The surface covered by the binder, an antibody Fv, lay mainly on two helical stretches of a DUF6172 family protein from Pseudomonadota. One was rich in basic side chains, and the other mixed aspartates with aliphatic residues.

Target sequence: MRKNFTLISPNKQRERVLDGVKHEIRQYLRRERKRELPAGSNYWDFDCRFGLTKESAETVPLADLIDRVGAAAADGADAFYVEVLARPAVKAVHERRAAPDDEGDDEGAQG

Starting design: VH: QVQLVQSGAEVKKPGASVKVSCKAFGYISTSHFAHWVRQAPGQGLEWVGWISLHDGLTNYAQKFQGRVTMTRDTSISTAYMELSRLRSDDTAVYYCARRAGFYDGLSIWGQGTMVTVSS VL: DIQMTQSPSSVSASVGDRVTIACRASESIYDFVNWYQQRPGKAPQLLIYAADNLQSGVPSRFSGSGSGTDFTLTINSLQPEDFATYYCQQGLSMPPTFGGGTKLEIK

Computed backbone of the complex, before any changes:
Amino acid sequence: MRKNFTLISPNKQRERVLDGVKHEIRQYLRRERKRELPAGSNYWDFDCRFGLTKESAETVPLADLIDRVGAAAADGADAFYVEVLARPAVKAVHERRAAPDDEGDDEGAQG
Amino acid sequence: QVQLVQSGAEVKKPGASVKVSCKAFGYISTSHFAHWVRQAPGQGLEWVGWISLHDGLTNYAQKFQGRVTMTRDTSISTAYMELSRLRSDDTAVYYCARRAGFYDGLSIWGQGTMVTVSS
Amino acid sequence: DIQMTQSPSSVSASVGDRVTIACRASESIYDFVNWYQQRPGKAPQLLIYAADNLQSGVPSRFSGSGSGTDFTLTINSLQPEDFATYYCQQGLSMPPTFGGGTKLEIK
């Protein structure tokens, strides 16, 4: 995803538009995480950038992205740039609480 | 692993101010947004606001506007919440909380700080 | 603000029972609902995020479901340690708001 978002809408309140932006980013990440991994990789990582414009955007942790969107809106921004690029990666397998998928799709659903 | 440790219980008179601290220990892989949530005795949970530990931007629940101030240390280890012009109905346990992962709710909580406002 | 209406306000059940707690949002929140357990005298603990995702370390007898406005938390085979108050919370729209809570009492 490389996208400029606007919070201005002819028929939705600013807060509802912001909610939709958060949902769109979440749905994008869910789709990217479900993509087939290339050989030699064991998860999808993400390189994220955020700013009021593409030119001013800076690298941000994925964990902060939704909160950075919210913070920009709270500071009065009507538009911002979001970049989320999936990257196949390899992480060391370690003992996981309940299961590595507990945060994933199967998400500890045991059933 | 992140642990949030809050300052100790406070007893205040009406009209005074209180400042509660929340210090993070352990891995710093959590969201840079520190949330504050309070709970009056026998009542539910009420969101007070958040502060960005990255740039100090704040967002307060409307009922606390003008009475709450959130600050942070220049390091990301300590967040503060100050509530002024205290009333008896501000008596509550005040929690700090943070997200640990993507789209998690508030997954890391401090132990809470009891603030008692009595005449 | 988005109101979260939680029911029932309290429930009595026996060890081994199945318990279901409902939460309704006043507007669509997609799947942006979280569930918390709060034991007496303790901070809340996250159980479920994004409607149906089990937080790491939470027993598999807990599950969540729903989308849009209607959500449920289910506890299968109730255990003595599940005596607590349970809260739903919407995390989509500012300000974040909590349901009124459901106190689960063991008969």
């Amino acid at each position: 995803m490389r996208k400029n978002f606007t919070l201005i809408s002819p028929n939705k309140q600013r807060e509802r538009v912001l909610d939709g932006v958060k949902h769109e980013i979440r749905q994008y990440l869910r789709r990217e995480r479900k993509r087939e991994l290339p050989a030699g990789s064991n998860y999808w990582d993400f390189d994220c950038r955020f700013g009021l414009t593409k030119e001013s955007a800076e690298t941000v942790p994925l964990a902060d992205l939704i909160d950075r969107v919210g913070a920009a809106a709270a500071d009065g921004a009507d538009a911002f740039y979001v970049e989320v690029l999936a990257r196949p990666a390899v992480k060391a397998v370690h003992e996981r609480r309940a299961a590595p998928d507990d945060e994933g799709d199967d998400e500890g659903a045991q059933g | 692993q992140v642990q949030l440790v809050q300052s100790g219980a406070e007893v205040k008179k009406p009209g005074a101010s209180v400042k509660v601290s929340c210090k993070a220990f352990g891995y710093i892989s959590t969201s840079h947004f520190a949330h504050w949530v309070r709970q009056a005795p026998g009542q539910g949970l009420e969101w007070v606001g958040w502060i960005s530990l990255h740039d100090g931007l704040t967002n307060y629940a409307q009922k606390f506007q003008g009475r709450v101030t959130m600050t942070r240390d220049t390091s990301i280890s300590t967040a503060y919440m100050e509530l002024s012009r205290l009333r008896s109905d501000d008596t509550a346990v005040y929690y700090c909380a943070r997200r640990a992962g993507f789209y998690d709710g508030l997954s890391i909580w401090g132990q809470g700080t009891m603030v008692t406002v009595s005449s | 603000d988005i109101q979260m209406t939680q029911s029932p306000s309290s429930v009595s059940a026996s060890v081994g029972d199945r318990v279901t707690i409902a939460c309704r949002a006043s507007e669509s929140i997609y799947d942006f609902v979280n569930w918390y357990q709060q034991r007496p005298g303790k901070a809340p603990q996250l159980l479920i995020y994004a409607a149906d995702n089990l937080q790491s370390g939470v027993p598999s007898r807990f599950s969540g479901s729903g989308s849009g406005t209607d959500f449920t938390l289910t506890i299968n085979s109730l255990q003595p340690e599940d005596f607590a108050t349970y809260y739903c919370q919407q995390g989509l729209s500012m300000p974040p708001t909590f349901g009124g809570g459901t106190k689960l009492e063991i008969k």

All structures and effects on binding were computed, and none was measured. Numbering ran sequentially along each chain, and binder residues are marked heavy or light.

## Design 1

Heavy F102I and Y103F were evaluated together, and the result was predicted to bind about as tightly as the starting design, which remained the working design. In CDR-H3, heavy Phe102 had rested against target Arg26, Leu29, Leu62 and Ile66. In a shifted pose, isoleucine kept Leu29 and Ile66, while heavy Phe103 still met target Arg26. A smaller hydrophobe and a missing hydroxyl thus appeared tolerable.

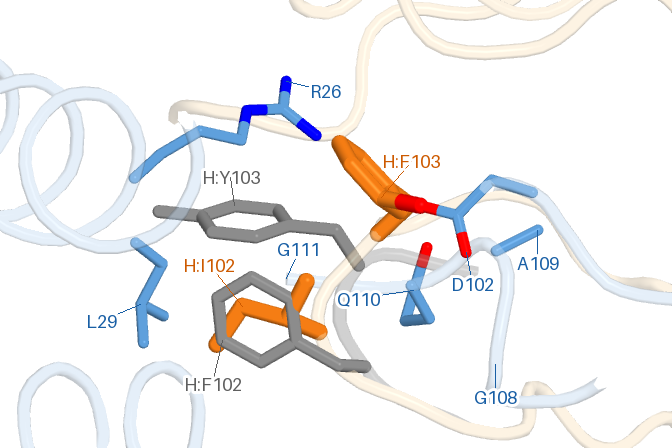
Heavy F102I and Y103F near target Arg26 and Leu29, with old side chains gray, new ones orange and target residues blue. Throughout, dashed lines are the polar contacts of just the one model drawn; some don't hold up in repeat predictions, and the text doesn't count them.

## Design 2

With light D31S and N53R, the predicted hold on the target loosened sharply. Light Asp31 in CDR-L1 had formed salt bridges with target Arg26 and Arg30, and light Asn53 had grazed the latter. No reliable pose emerged, but removing an acid and adding a base beside these arginines plausibly spoiled the charge match.

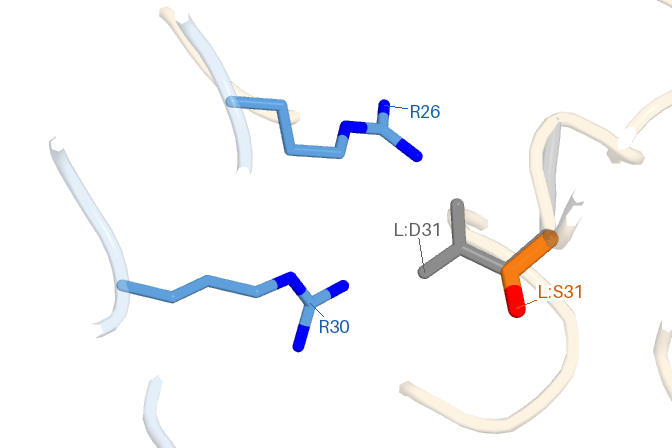
Light D31S, overlaid on the earlier pose, with target Arg26 and Arg30.

## Design 3

Following heavy F102D and light Y30H, the binder was expected to bind far less tightly. It could not be placed with confidence. Aspartate would have brought charge to the aliphatic patch around target Leu29, while histidine replaced the light Tyr30 ring that had lain against target His23. Either could have contributed.

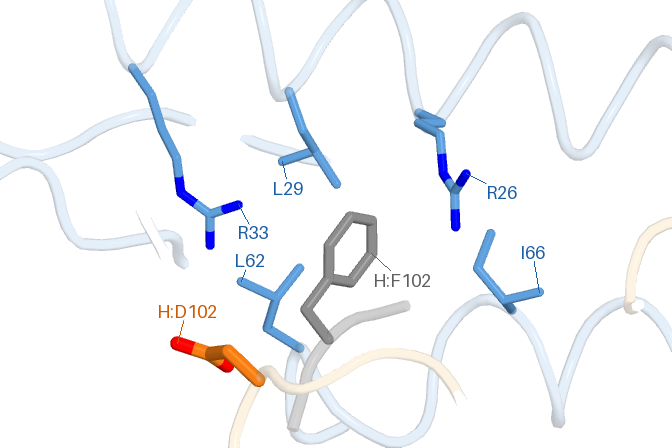
Heavy F102D, overlaid on the earlier pose, with target Arg26, Leu29, Leu62 and Ile66.

## Design 4

The binder bearing heavy L57V and light Y30A was predicted to greatly underperform the working design. Both substitutions shortened contacting side chains: heavy Leu57 had met target Ala71, and light Tyr30 target His23. Lost packing was a likely cause, although no dependable pose was available.

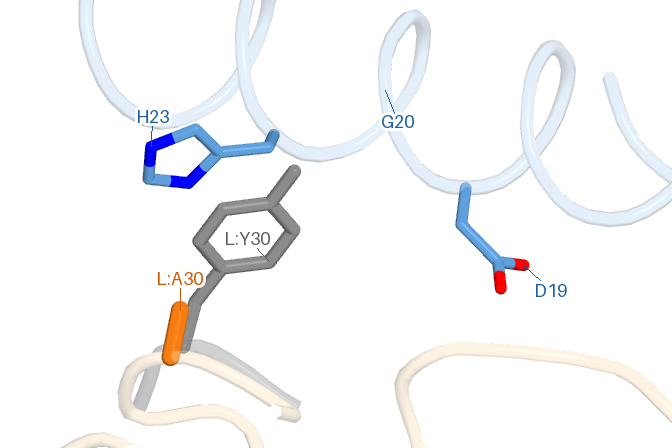
Light Y30A, overlaid on the earlier pose, with target Asp19, Gly20 and His23.

## Design 5

For heavy F102I with light N53D, the computed effect on binding was about neutral, and neither was kept. Light Asp53 in CDR-L2 gained a salt bridge to target Arg30, and heavy Ile102 lay against target Leu29, Arg33 and Leu62. The pose shifted and heavy Phe33 lost target Ala71, perhaps offsetting the new bridge.

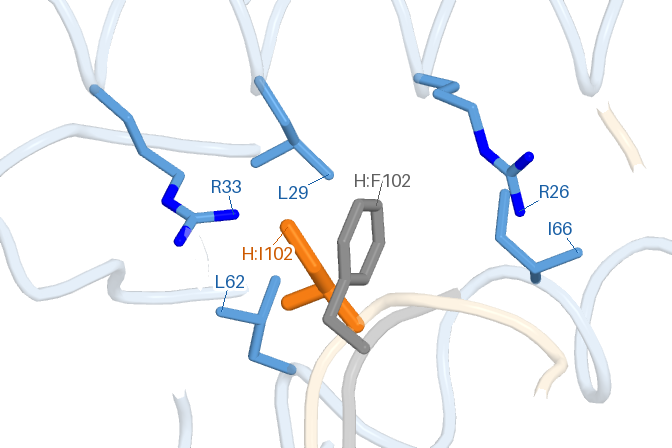
Heavy F102I with target Leu29, Arg33, Leu62 and Ile66.

## Design 6

Heavy T30H and light F32E were evaluated next, and gave a tighter predicted binder that became the working design. Light Phe32 had covered target Lys22, His23 and Arg26. Glutamate instead hydrogen-bonded to that histidine and took over the target Arg26 salt bridge from light Asp31, chemistry suited to a basic helix. Heavy His30 only brushed target Ala63 and Asp64, but the shifted pose added packing on target Gly20 and Arg30. Neither substitution could be credited alone.

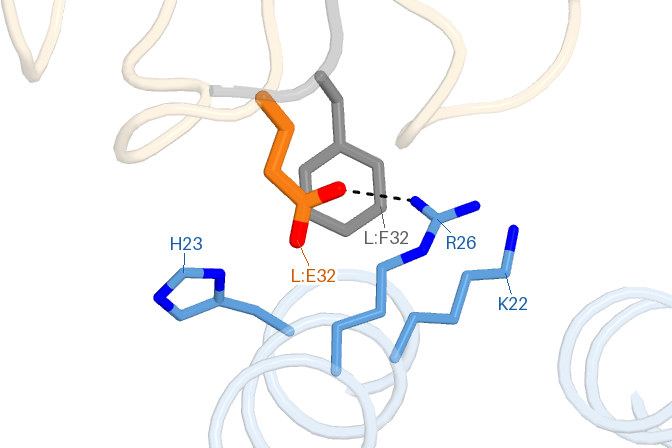
Light F32E with target Lys22, His23 and Arg26.

## Design 7

With heavy D55E and light G91K, the modelled hold weakened greatly. Heavy Glu55 reached target Arg68 for a salt bridge. However, light Lys91 in CDR-L3 set a positive charge beside target Arg26, which glycine had scarcely touched. Despite a backbone hydrogen bond there, repulsion and bulk may have driven a shift that cost packing on target Gly20, Lys22 and Ala71.

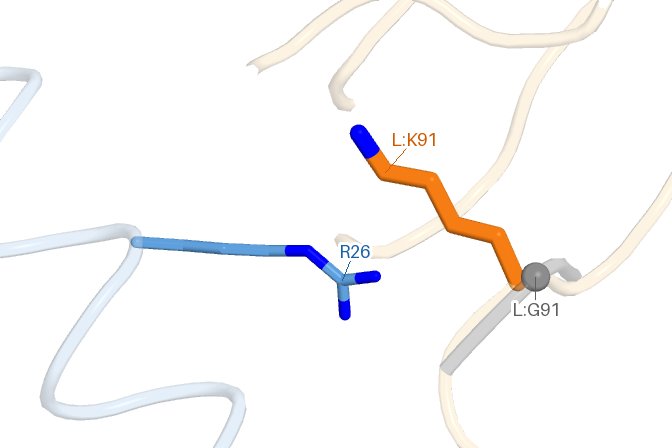
Light G91K with target Arg26.

## Design 8

Following heavy A100K and light E32F, binding was predicted to tighten, and this became the working design. The restored light Phe32 again covered target Lys22, His23 and Arg26, and light Asp31 regained its bridge to that arginine. Heavy Lys100, unlike alanine, skimmed target Asp101 and Asp102, suggesting loose attraction to the acidic tail. Since both directions of exchange at light position 32 had accompanied gains, neither residue was established as superior.

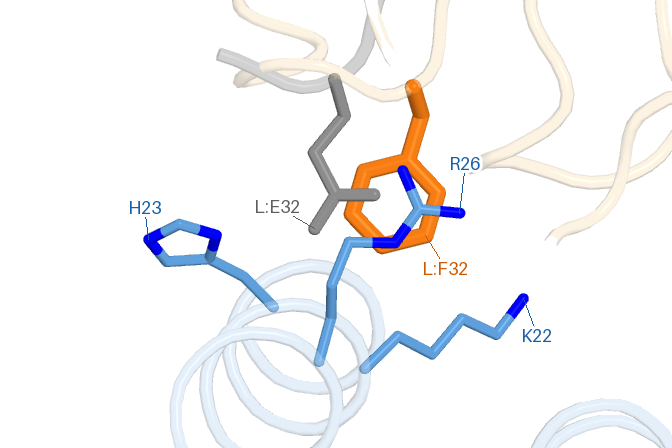
Light E32F with target Lys22, His23 and Arg26.

## Design 9

The binder bearing heavy Y103F with light L54N and L92K fell far below the working design in predicted binding. Heavy Phe103 spread from target Arg26 onto Leu29, Arg30 and Arg33, and light position 54 stayed out of contact. Light Lys92 bridged to target Asp19 but lost leucine's packing and backbone hydrogen bond with target Lys22. The earlier tolerance of heavy Y103F pointed tentatively to the light substitutions.

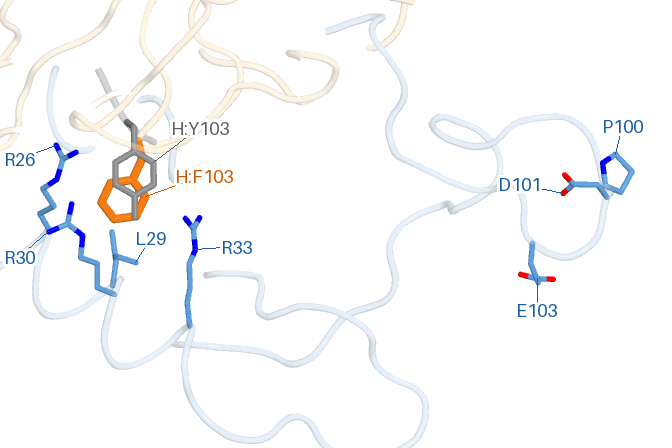
Heavy Y103F with target Arg26, Leu29, Arg30 and Arg33.

## Design 10

The computed effect of light D31Q and F32Q was strongly unfavorable, and no trustworthy pose was found. Neutral glutamines could reproduce neither the salt bridges to target Arg26 and Arg30 nor the aromatic surface over target Lys22 and His23, which probably explained the loss.

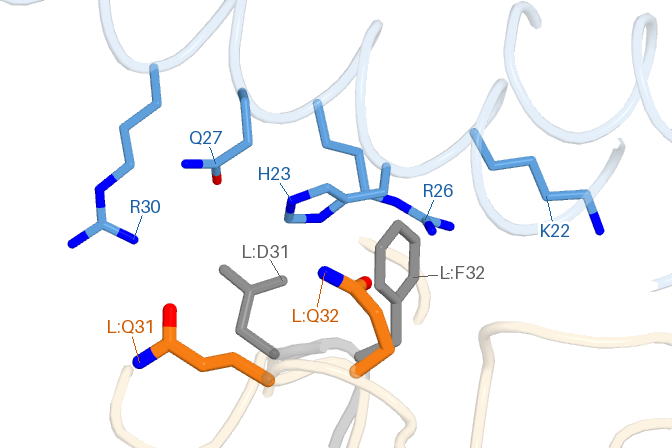
Light D31Q and F32Q, overlaid on the earlier pose, with target Lys22, His23, Arg26 and Arg30.

## Design 11

Heavy A34T, K100G and F102I were evaluated together and yielded a much looser predicted binder. Heavy Ile102 kept target Leu29, Leu62 and Ile66 but lost Ile25 and Arg26. Heavy Gly100 skirted the acidic tail without a charge, and heavy Thr34 made no stable contact. Isoleucine had been tolerated earlier, so the other substitutions or the changed background may have mattered more.

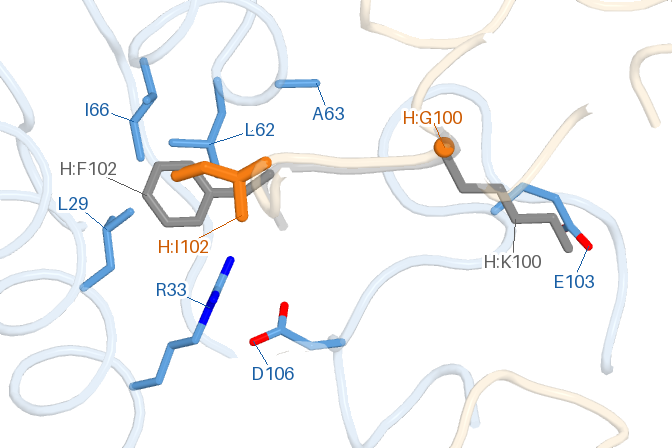
Heavy F102I and K100G with target Leu29, Leu62, Ile66 and Glu103.

## Design 12

With heavy S29Y, heavy D55Y and light Y30N, the predicted hold slackened severely, leaving the pose uncertain. Heavy Ser29 had made no lasting contact, but heavy Asp55 had bridged to target Arg68, and light Tyr30 had lain on target Asp19 and His23. Losing either the charge or the ring could have been costly.

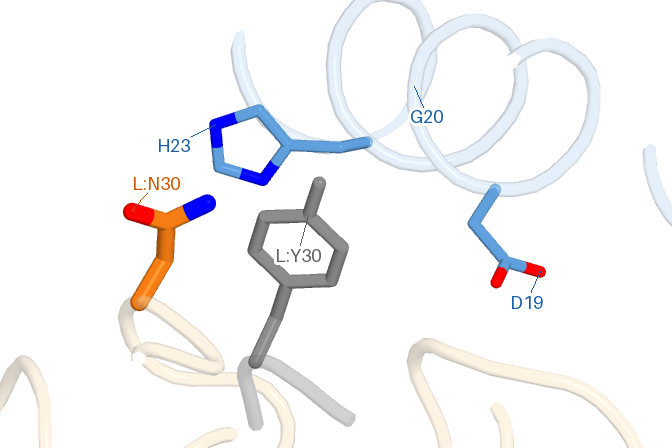
Light Y30N, overlaid on the earlier pose, with target Asp19, Gly20 and His23.

## Design 13

Following heavy H30T with light V33L and P96W, the binder was expected to bind more tightly and became the working design. Heavy His30 had grazed target Ala63, and none of the new residues touched the target steadily. As the pose shifted, heavy Phe33 gained packing on target Arg68 and heavy Asp55 lost its bridge there. These contacts did not clearly explain the gain; the larger light side chains may have reshaped the loops.

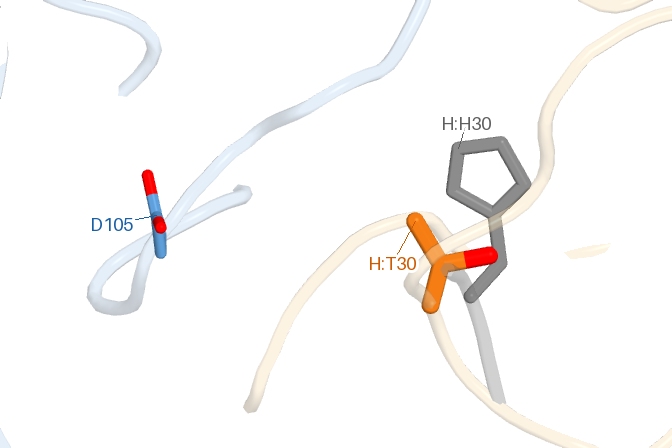
Heavy H30T with target Asp105.

## Design 14

The binder bearing heavy F33L and light F32G underperformed the working design in predicted binding. In CDR-H1, heavy Leu33 kept target Asp64 and Asp67 but lost Arg68, while light Gly32 retained only a glancing contact with target Arg26. Removing both rings presumably thinned the packing on both helices.

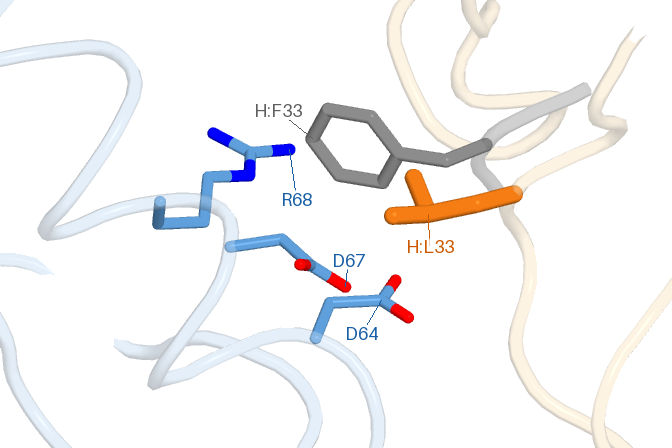
Heavy F33L with target Asp64, Asp67 and Arg68.

## Design 15

For heavy H35N with light Y30Q, the modelled effect was highly unfavorable. Heavy position 35 lost a marginal contact with target Asp67. Light Gln30 hydrogen-bonded to target His23 and the Asp19 backbone but gave up tyrosine's packing on target Asp19 and Gly20. Polar bonds seemed a poor replacement for the ring, though the heavy substitution may have contributed.

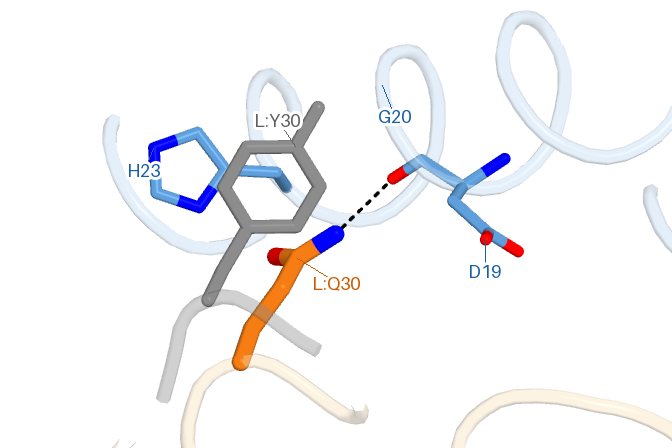
Light Y30Q with target Asp19, Gly20 and His23.

## Design 16

Heavy H54S and light F32G were evaluated as a pair and gave a looser predicted binder. Heavy Ser54 exchanged histidine's faint contact with target Asp64 for a hydrogen bond to target Arg68. Light Gly32 no longer contacted the basic helix. As Design 14 shared this glycine, the missing ring was the likelier cause.

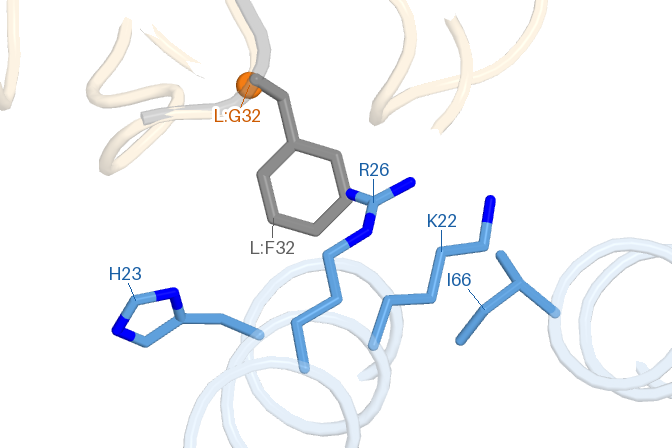
Light F32G with target Lys22, His23 and Arg26.

## Design 17

With heavy F102Y, G105N and S107K, the predicted hold loosened. Heavy Tyr102 kept phenylalanine's packing, added target Leu65, and hydrogen-bonded to the target Lys22 backbone, while heavy Asn105 and Lys107 merely brushed target Asp105. Hydrogen bonds from heavy position 102 to target Glu103 and from heavy Arg99 to target Ala63 disappeared. These mixed changes left the cause unresolved.

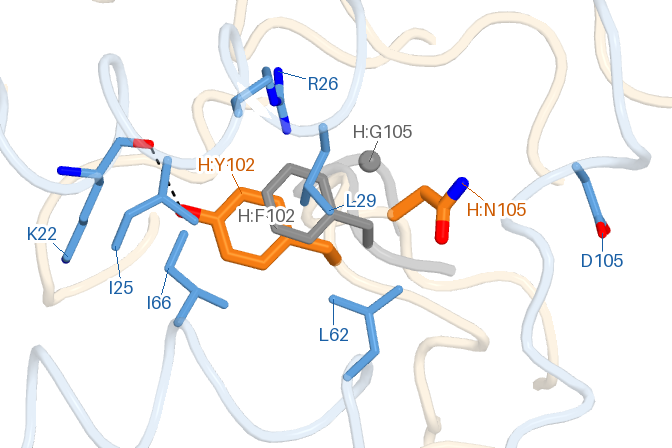
Heavy F102Y and G105N with target Lys22, Arg26, Leu29 and Asp105.

## Overall design and interface preferences

Design 13 was the best overall and was predicted to bind far better than the start. It differed by heavy A100K and light V33L and P96W, both substitutions of Design 6 having been reversed.

Final design: VH: QVQLVQSGAEVKKPGASVKVSCKAFGYISTSHFAHWVRQAPGQGLEWVGWISLHDGLTNYAQKFQGRVTMTRDTSISTAYMELSRLRSDDTAVYYCARRKGFYDGLSIWGQGTMVTVSS VL: DIQMTQSPSSVSASVGDRVTIACRASESIYDFLNWYQQRPGKAPQLLIYAADNLQSGVPSRFSGSGSGTDFTLTINSLQPEDFATYYCQQGLSMPWTFGGGTKLEIK

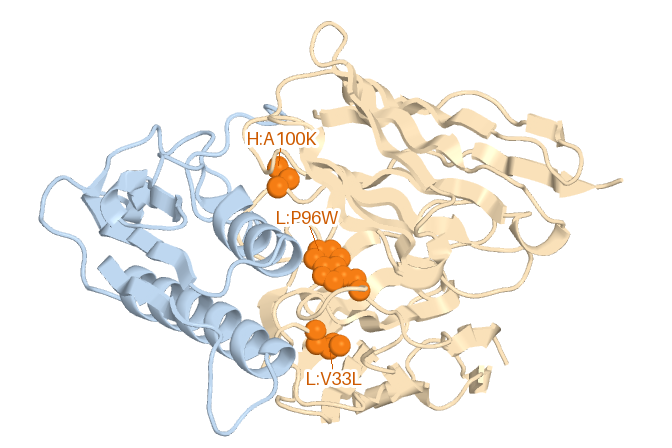
The final complex, with the target pale blue, the binder pale orange and side chains differing from the start as orange spheres.

Because substitutions always came in groups, preferences at single positions remained inferences. On the basic helix, the predictions favored aromatic light Tyr30 over target Asp19, Gly20 and His23, acidic light Asp31 against target Arg26 and Arg30, and aliphatic light Leu92 at target Lys22. Light position 32 accepted phenylalanine or glutamate. Between the helices, heavy position 102 suited a hydrophobe, with phenylalanine retained and isoleucine sometimes tolerated. On the second helix, the heavy His32 and Phe33 rings met target Asp64, and heavy Arg99 paired with target Asp67. Lysine at heavy 100 and larger side chains at light 33 and 96 accompanied gains without firm contacts.

The predictions disfavored designs that replaced light Tyr30, neutralized light Asp31, reduced light position 32 to glycine, put an acid at heavy 102, or added positive charge beside the basic helix. New hydrogen bonds or salt bridges did not reliably compensate for lost packing.